The target is Prefoldin subunit 2 from Debaryomycetaceae.

Target sequence: MSTNAEKEQISQKLQQQYNIYQENIAELENQLSSVSMQINEHVIVENTLNGIPAEEKKNRKCFKMIGGVLVNKTVDEVLNILKEEVATLTEQRAKAEAELTKNRKELEKWKTSNHIKIIRGNQPV

Starting nanobody, numbered sequentially: EVQLVESGGGLVQPGGSLRLSCAASGRTVSRLAMGWFRQAPGQEREFVALIAGGSGSTDYSDSAKGRFTISRDNAKNTVYLQMNSLKPEDTGVYFCAAALGGPYVFYYWGQGTQVTVSS

The predicted pose of the binder on its target:
């Protein structure tokens, strides 16, 4: 049978592991919020550029930030770059969503396996 | 919908200074990235300086670092370029630009102001 010191050590380890799950989940939630905002900002710019007459699109000069460097581009080239950036951001969002789902499922399995009931206020968490 | 008007250009001797102004109208530019670009005769337009919306972080071309300073006065809806230690190779038309949204696409341009550095 475990001693009282051993039971306290196990409780501390369980609480530490729970905190790690919650921190990882919170970080993924923050990443999803940031990526979603970036995608929305890209879509707004794409919509603005797509509203420009076709003749102006071909001839209008733009400068686009790429990897920390401003590069001279046409409107059509910028639209292609923005589409690529949105695709990359969308892939990042999908990966973060999958990882968040995975971490939430792992937390629930861990709670069940360790008979954890965690209460914040009057409600289980 | 954004109109940009540059002023402050002129003729100056090497080693001199000029301060360019870019007055914006049609909308507030305080949250937009703003920039200065220049174009010498027969050459492509090149980046000089930018100031980010919100944070106000600045960035400079290698040729501008240490000599030029971009700044913003949001109350006047105006962006400035202080140019010190001017050189003949700084000669050109200087354009103010405003970015579309967060991905830093500089799309709105002023008509430009001439800067001539000549002995």
């Amino acid at each position: 049978m475990s001693t009282n010191a051993e039971k306290e050590q196990i409780s501390q380890k369980l609480q530490q592991q729970y905190n790690i799950y919650q921190e990882n989940i919170a970080e993924l939630e923050n990443q999803l919020s940031s990526v979603s905002m970036q995608i929305n900002e890209h879509v707004i710019v794409e919509n603005t550029l797509n509203g420009i007459p076709a003749e102006e699109k071909k001839n209008r000069k733009c400068f686009k930030m790429i990897g920390g460097v401003l590069v001279n581009k046409t409107v059509d080239e910028v639209l292609n770059i923005l589409k690529e950036e949105v695709a990359t951001l969308t892939e990042q969002r999908a990966k973060a969503e999958a990882e968040l789902t995975k971490n939430r499922k792992e937390l629930e399995k861990w709670k069940t396996s360790n008979h954890i009931k965690i209460i914040r206020g009057n409600q289980p968490v | 919908e954004v109109q940009l008007v540059e002023s402050g250009g002129g003729l100056v001797q090497p080693g001199g200074s000029l301060r360019l102004s870019c007055a914006a109208s049609g909308r507030t530019v305080s949250r937009l990235a703003m920039g200065w670009f220049r174009q010498a005769p027969g050459q492509e337009r090149e980046f000089v300086a930018l100031i980010a919306g919100g944070s106000g972080s600045t960035d400079y071309s290698d040729s501008a670092k240490g000599r030029f300073t971009i700044s913003r006065d949001n109350a006047k809806n105006t962006v400035y370029l202080q140019m010190n230690s001017l050189k003949p190779e700084d000669t050109g038309v200087y354009f103010c630009a405003a970015a579309l949204g967060g991905p830093y696409v500089f799309y709105y341009w002023g008509q430009g102001t001439q800067v001539t550095v000549s002995s």

Every structure and outcome here is a prediction, and none of these binders has been made or tested.

## Step 1: Four CDR3 positions

Problem: The binder's Gly101 and Gly102 only graze the target, Pro103 touches target His42, Val45, Lys64 and Leu82, and Tyr107 meets target Leu49, Ile52, Glu56, Arg60 and Cys62. What do p.Gly101Arg, p.Gly102Ser, p.Pro103Leu and p.Tyr107Val do together?

Solution: The calculation favors them, making this the running best. Arg101 lies against target Ile44 and forms a salt bridge with Glu41, which Leu103 also reaches. Val107 gives up target Ile52 and Glu56 but keeps the backbone hydrogen bond to Arg60. The new charge pair may help, though no mutation is isolated.

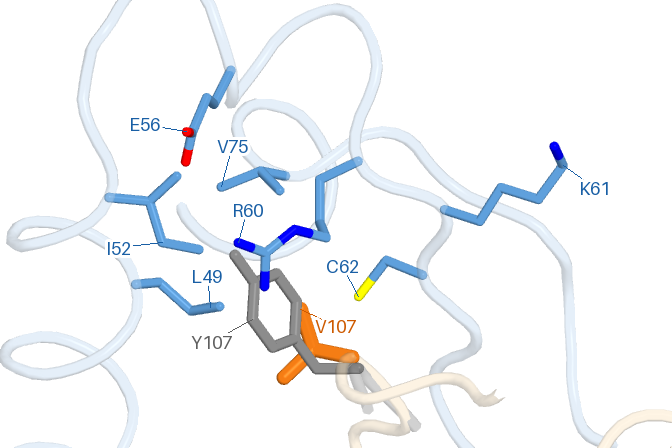
Binder p.Tyr107Val, old side chain gray and new orange, with target residues including Leu49, Arg60 and Cys62 in blue. Each close-up shows one of several predicted models, with close polar atoms joined by dashes; some don't hold up in repeat predictions, and the text doesn't count them.

## Step 2: Tyrosines and an acid

Problem: In CDR3, Arg101 pairs with target Glu41, Leu103 touches target Glu41, His42 and Val45, and Tyr104 and Phe106 make backbone hydrogen bonds with target Met65 and Phe63. How do p.Arg101Tyr, p.Leu103Ile, p.Tyr104Asp and p.Phe106Tyr fare?

Solution: They are disfavored and dropped. Asp104 gains a salt bridge with target Lys64, but Tyr101 hardly reaches Glu41. The new charge pair may not repay the lost one.

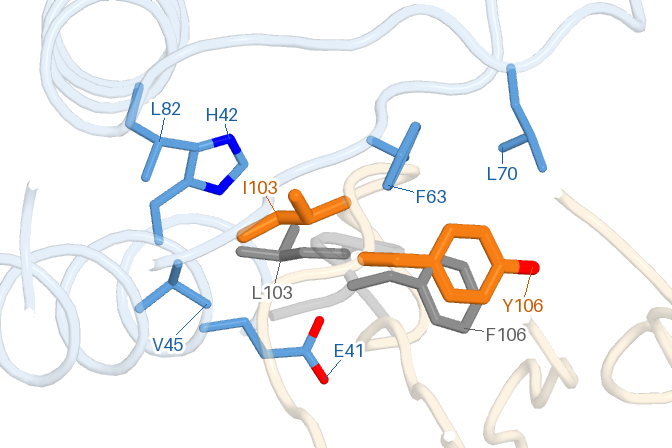
Binder p.Leu103Ile and p.Phe106Tyr, with target His42, Val45, Phe63 and Leu70.

## Step 3: Neighbors in CDR3

Problem: The binder's Tyr104 rests on target Met65, and Val105 on target Val45, Lys64 and Val78. What follows from p.Tyr104Phe and p.Val105Leu?

Solution: The calculation disfavors the pair, so the running best stands. Phe104 holds Met65 and Leu105 reaches target Ile81, but the binder shifts, and its framework Phe37 and Phe47 leave target Phe63 and Leu70. Leucine's shape may fit poorly here.

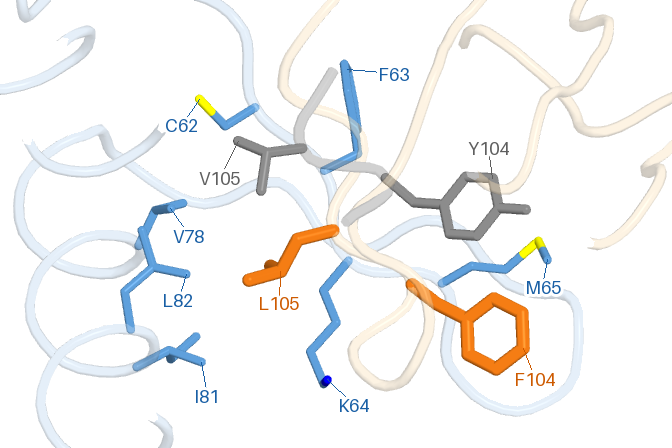
Binder p.Val105Leu and p.Tyr104Phe, with target Lys64, Met65, Val78 and Ile81.

## Step 4: A CDR1 position

Problem: The binder's Leu32 has no lasting contact with the target. Does p.Leu32Tyr matter?

Solution: It is favored by the calculation and joins the running best. Tyr32 makes no lasting contact either, and binder Val107 loses target Leu49, so the contacts do not explain the gain.

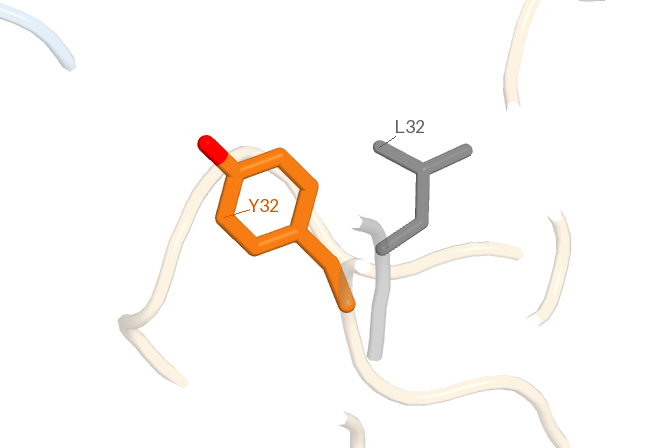
Binder p.Leu32Tyr, with no target residue close enough to draw.

## Step 5: Positions 105 and 108

Problem: In CDR3, Val105 sits against target Lys64 and Val78, while Tyr108 brushes target Thr48 and Arg60. What about p.Val105Ile with p.Tyr108Gln?

Solution: The calculation favors both together, and they are carried forward. Ile105 adds target Leu82, Gln108 makes no persistent contact, and binder Val107 regains target Leu49. Isoleucine may extend into the hydrophobic patch while preserving valine's strand-friendly branching, although either mutation could be responsible.

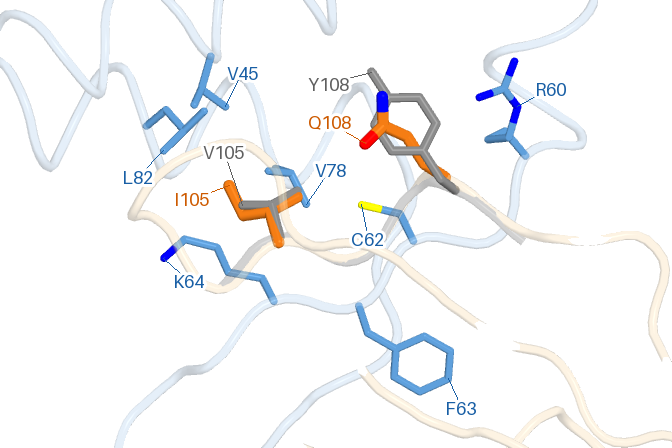
Binder p.Val105Ile and p.Tyr108Gln, with target Arg60, Lys64, Val78 and Leu82.

## Step 6: Tyrosines and a leucine

Problem: Binder Arg101 pairs with target Glu41, Leu103 covers target His42 and Val45, Ile105 reaches target Leu82, and Phe106 lies on target Leu70. How do p.Arg101Tyr, p.Leu103Tyr, p.Ile105Leu and p.Phe106Tyr compare?

Solution: This set is strongly disfavored and discarded. All those contacts disappear as the binder moves, and framework Glu44 loses its salt bridge with target Lys61. The movement resembles step 3, which also put leucine at 105.

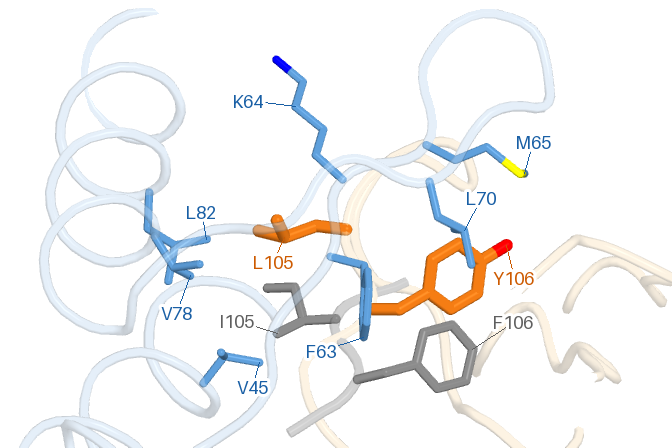
Binder p.Ile105Leu and p.Phe106Tyr, with target Phe63, Met65, Leu70 and Leu82.

## Step 7: Rearranging the aromatics

Problem: Leu50 in CDR2 skims target Met65 and Leu70. Binder Tyr104 and Phe106 pair with the target's strand, and Ile105 contacts target Lys64, Val78 and Leu82. What happens with p.Leu50Phe, p.Tyr104Phe, p.Ile105Tyr and p.Phe106Leu?

Solution: The calculation heavily disfavors them, and none is kept. No reliable binding arrangement emerges. Crowding at 105 or losing the ring at 106 are possible causes.

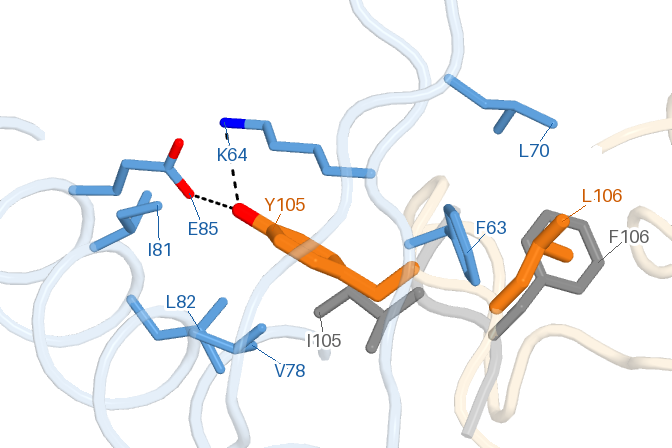
Binder p.Ile105Tyr and p.Phe106Leu, with target Phe63, Leu70, Val78 and Leu82.

## Step 8: A CDR2 position

Problem: Binder Leu50 lies just within reach of target Met65 and Leu70. What does p.Leu50Tyr do alone?

Solution: The calculation is essentially indifferent, so Leu50 stays. Tyr50 settles against Met65, but this peripheral contact apparently adds little.

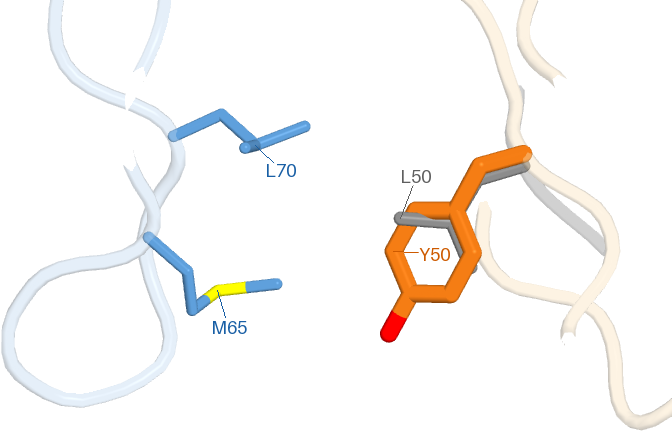
Binder p.Leu50Tyr, with target Met65 and Leu70.

## Step 9: Positions 105 and 107

Problem: Binder Ile105 touches target Lys64, Val78 and Leu82, and Val107 nestles among target Leu49, Arg60 and Cys62. How are p.Ile105Leu and p.Val107Phe received?

Solution: They are disfavored by a wide margin and left behind. Leu105 loses Leu82, and Phe107 moves onto target Val45, leaving Leu49 and Cys62. The binder shifts again, losing framework contacts with target Lys61 and Phe63. Leu105 is the recurring suspect, though it never appears alone.

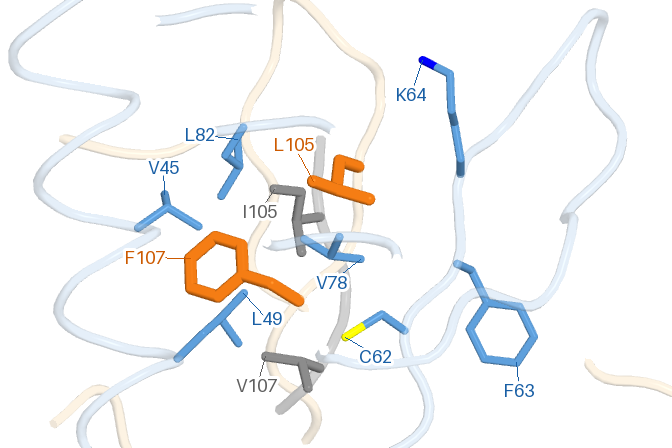
Binder p.Val107Phe and p.Ile105Leu, with target Val45, Leu49, Cys62 and Leu82.

## Step 10: Position 100

Problem: Leu100 in CDR3 lies along a target helix at Val45, Thr48 and Leu49. What is the effect of p.Leu100Tyr?

Solution: The calculation disfavors it, and leucine remains. Tyr100 touches target Ile44 and Val45 but leaves Thr48 and Leu49. Binder Arg101 loses its salt bridge, and Ser102 its backbone hydrogen bond, with target Glu41. The larger ring probably displaces this stretch of the loop.

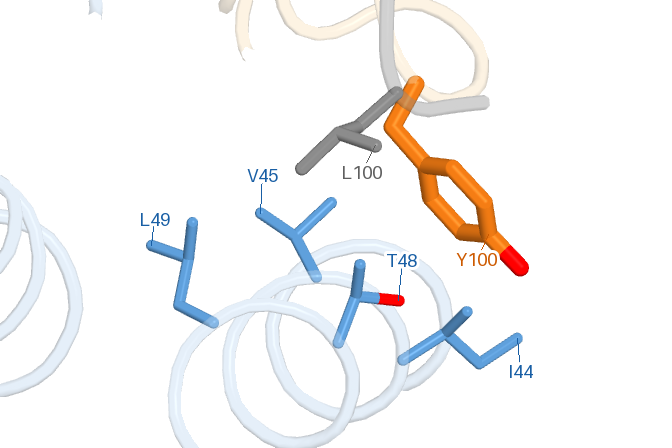
Binder p.Leu100Tyr, with target Ile44, Val45, Thr48 and Leu49.

## Step 11: Position 102

Problem: In the running best, Ser102 hydrogen-bonds to target Glu41 through both backbone and side chain. Does p.Ser102His change things?

Solution: Neither favored nor disfavored, it is not adopted. His102 keeps this bonding and leans against Glu41, suggesting that either polar side chain can serve.

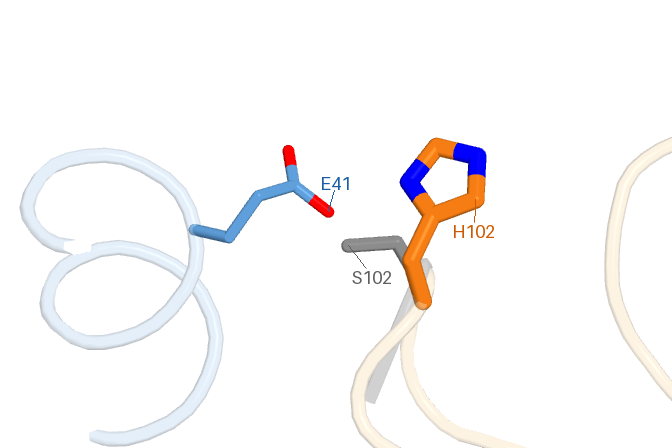
Binder p.Ser102His, with target Glu41.

## Step 12: Exchanging polarity

Problem: Binder Ser102 bonds to target Glu41, while Tyr104 rests on target Met65. Where do p.Ser102Ile and p.Tyr104Gln lead?

Solution: The pair is sharply disfavored by the calculation and set aside, with no dependable placement on the target. Isoleucine's side chain cannot hydrogen-bond, and glutamine offers no ring to Met65, so either could contribute.

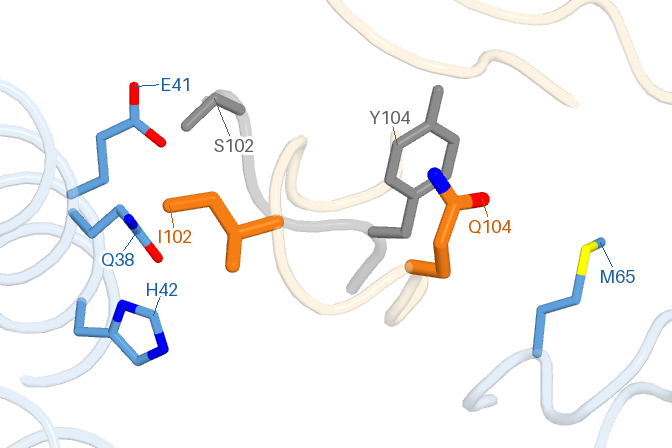
Binder p.Tyr104Gln and p.Ser102Ile, with target Glu41, His42 and Met65.

## Step 13: Hydrophobic replacements

Problem: Binder Leu100 and Leu103 flank target Val45, while Tyr104 and Phe106 bond to the backbone of target Met65 and Phe63. What comes of p.Leu100Ile, p.Leu103Phe, p.Tyr104Pro and p.Phe106Met?

Solution: The calculation strongly disfavors this set, leaving the running best unchanged. The binder's position becomes uncertain. Proline lacks a backbone NH and may disrupt strand pairing, but the other mutations could share the blame.

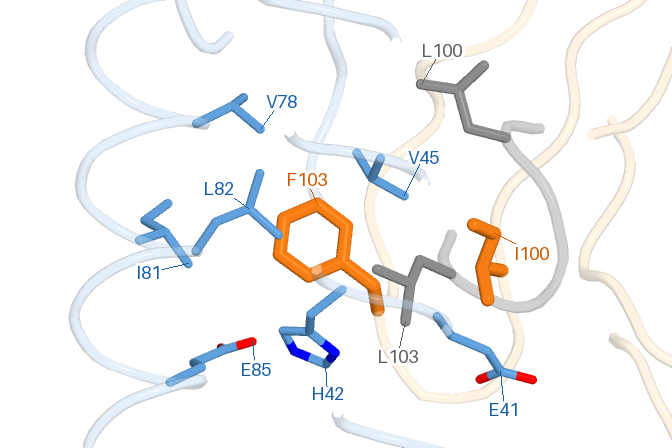
Binder p.Leu103Phe and p.Leu100Ile, with target His42, Val45 and Leu82.

## Step 14: Both ends of the loop

Problem: Binder Arg101 and Ser102 hold target Glu41, Leu103 touches target His42 and Val45, and Val107 meets target Leu49, Arg60 and Cys62. How do p.Arg101Lys, p.Ser102Tyr, p.Leu103Phe and p.Val107Thr perform?

Solution: They are greatly disfavored and go no further. Thr107 keeps most of valine's contacts and Phe103 trades Val45 for target Glu85, but Lys101 and Tyr102 disengage. Losing Glu41 is a plausible cause, and positive charge alone does not preserve that contact here.

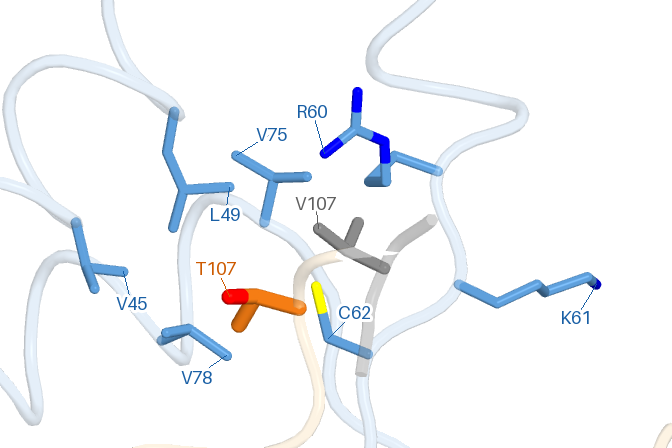
Binder p.Val107Thr, with target Leu49, Arg60 and Cys62.

## Step 15: Positions 104 and 107

Problem: Binder Tyr104 lies on target Met65, and Val107 sits by target Leu49, Cys62 and the positively charged Arg60. What results from p.Tyr104Phe and p.Val107Asp?

Solution: The calculation disfavors them by a large margin, so neither is retained. Phe104 preserves tyrosine's contacts. Asp107 forms a salt bridge with Arg60 but loses Leu49, Cys62 and the backbone hydrogen bond, while binder Glu44 parts from target Lys61. A charge probably suits this largely hydrophobic spot poorly.

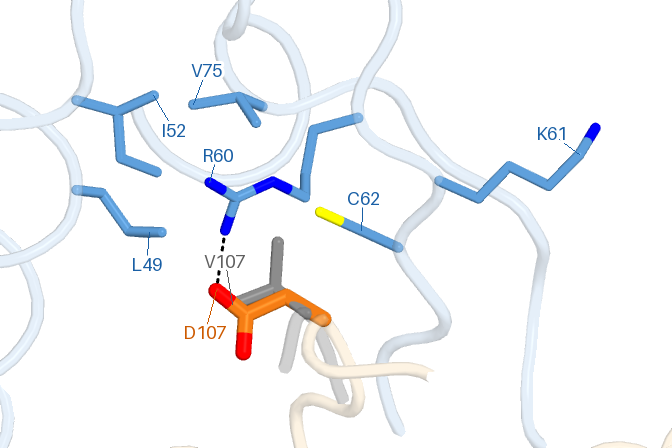
Binder p.Val107Asp, with target Leu49, Arg60, Lys61 and Cys62.

## Step 16: Position 106

Problem: Phe106 in CDR3 pairs its backbone with target Phe63 and rests its ring on target Leu70. What does p.Phe106Ile do?

Solution: This lone mutation is strongly disfavored by the calculation and is not kept. No trustworthy complex is predicted, as with leucine and methionine here in steps 7 and 13. Tyrosine retained the strand pairing, which suggests that an aromatic ring helps seat the loop.

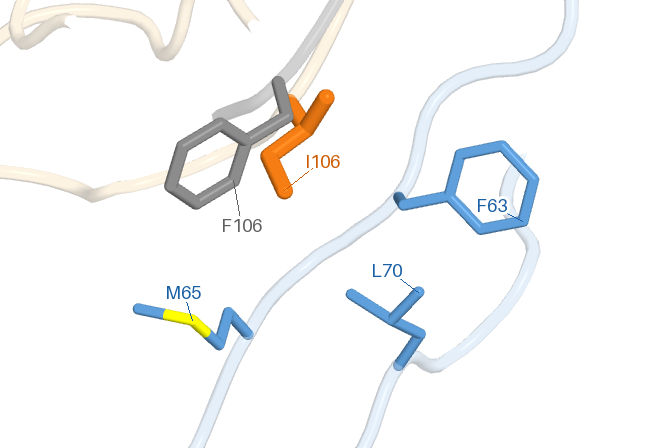
Binder p.Phe106Ile, with target Phe63, Met65 and Leu70.

## What the target wants

The best design comes from step 5 and also carries the mutations of steps 1 and 4. The calculation favors it greatly over the start and predicts its interface with confidence.

Final sequence: EVQLVESGGGLVQPGGSLRLSCAASGRTVSRYAMGWFRQAPGQEREFVALIAGGSGSTDYSDSAKGRFTISRDNAKNTVYLQMNSLKPEDTGVYFCAAALRSLYIFVQWGQGTQVTVSS

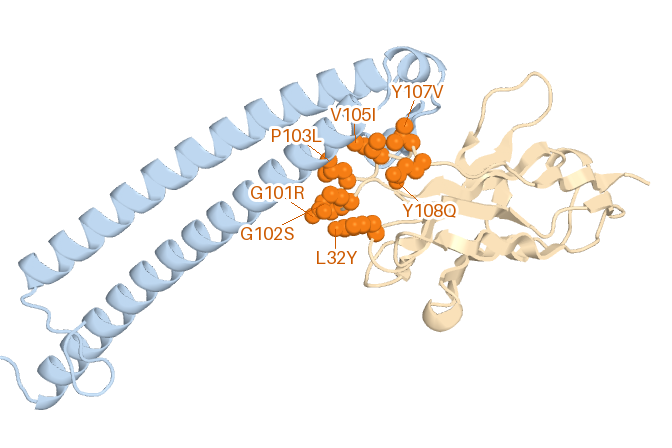
The final complex, target pale blue and binder pale orange, with side chains that differ from the start as orange spheres.

The predictions favor a CDR3 that pairs with the target's strand at Phe63 and Met65, through binder Phe106 and Tyr104. Phe106 has the clearest support. Binder Phe37, Glu44, Arg45, Phe47 and Trp109 extend the interface across target Lys61, Phe63 and Leu70.

Toward the target's helices, the predictions favor aliphatic binder side chains: leucine at 100 and 103, isoleucine at 105 and valine at 107. Target Glu41 appears best served by binder Arg101 and a hydrogen-bonding serine or histidine at 102. Binder Tyr32 helps for reasons unseen.

The predictions argue against tyrosine at binder position 100 and non-aromatic residues at 106. Less certainly, because these changes came in groups, they also discourage replacing Arg101, leucine at 105, and a salt bridge at 107 gained at the cost of hydrophobic contact.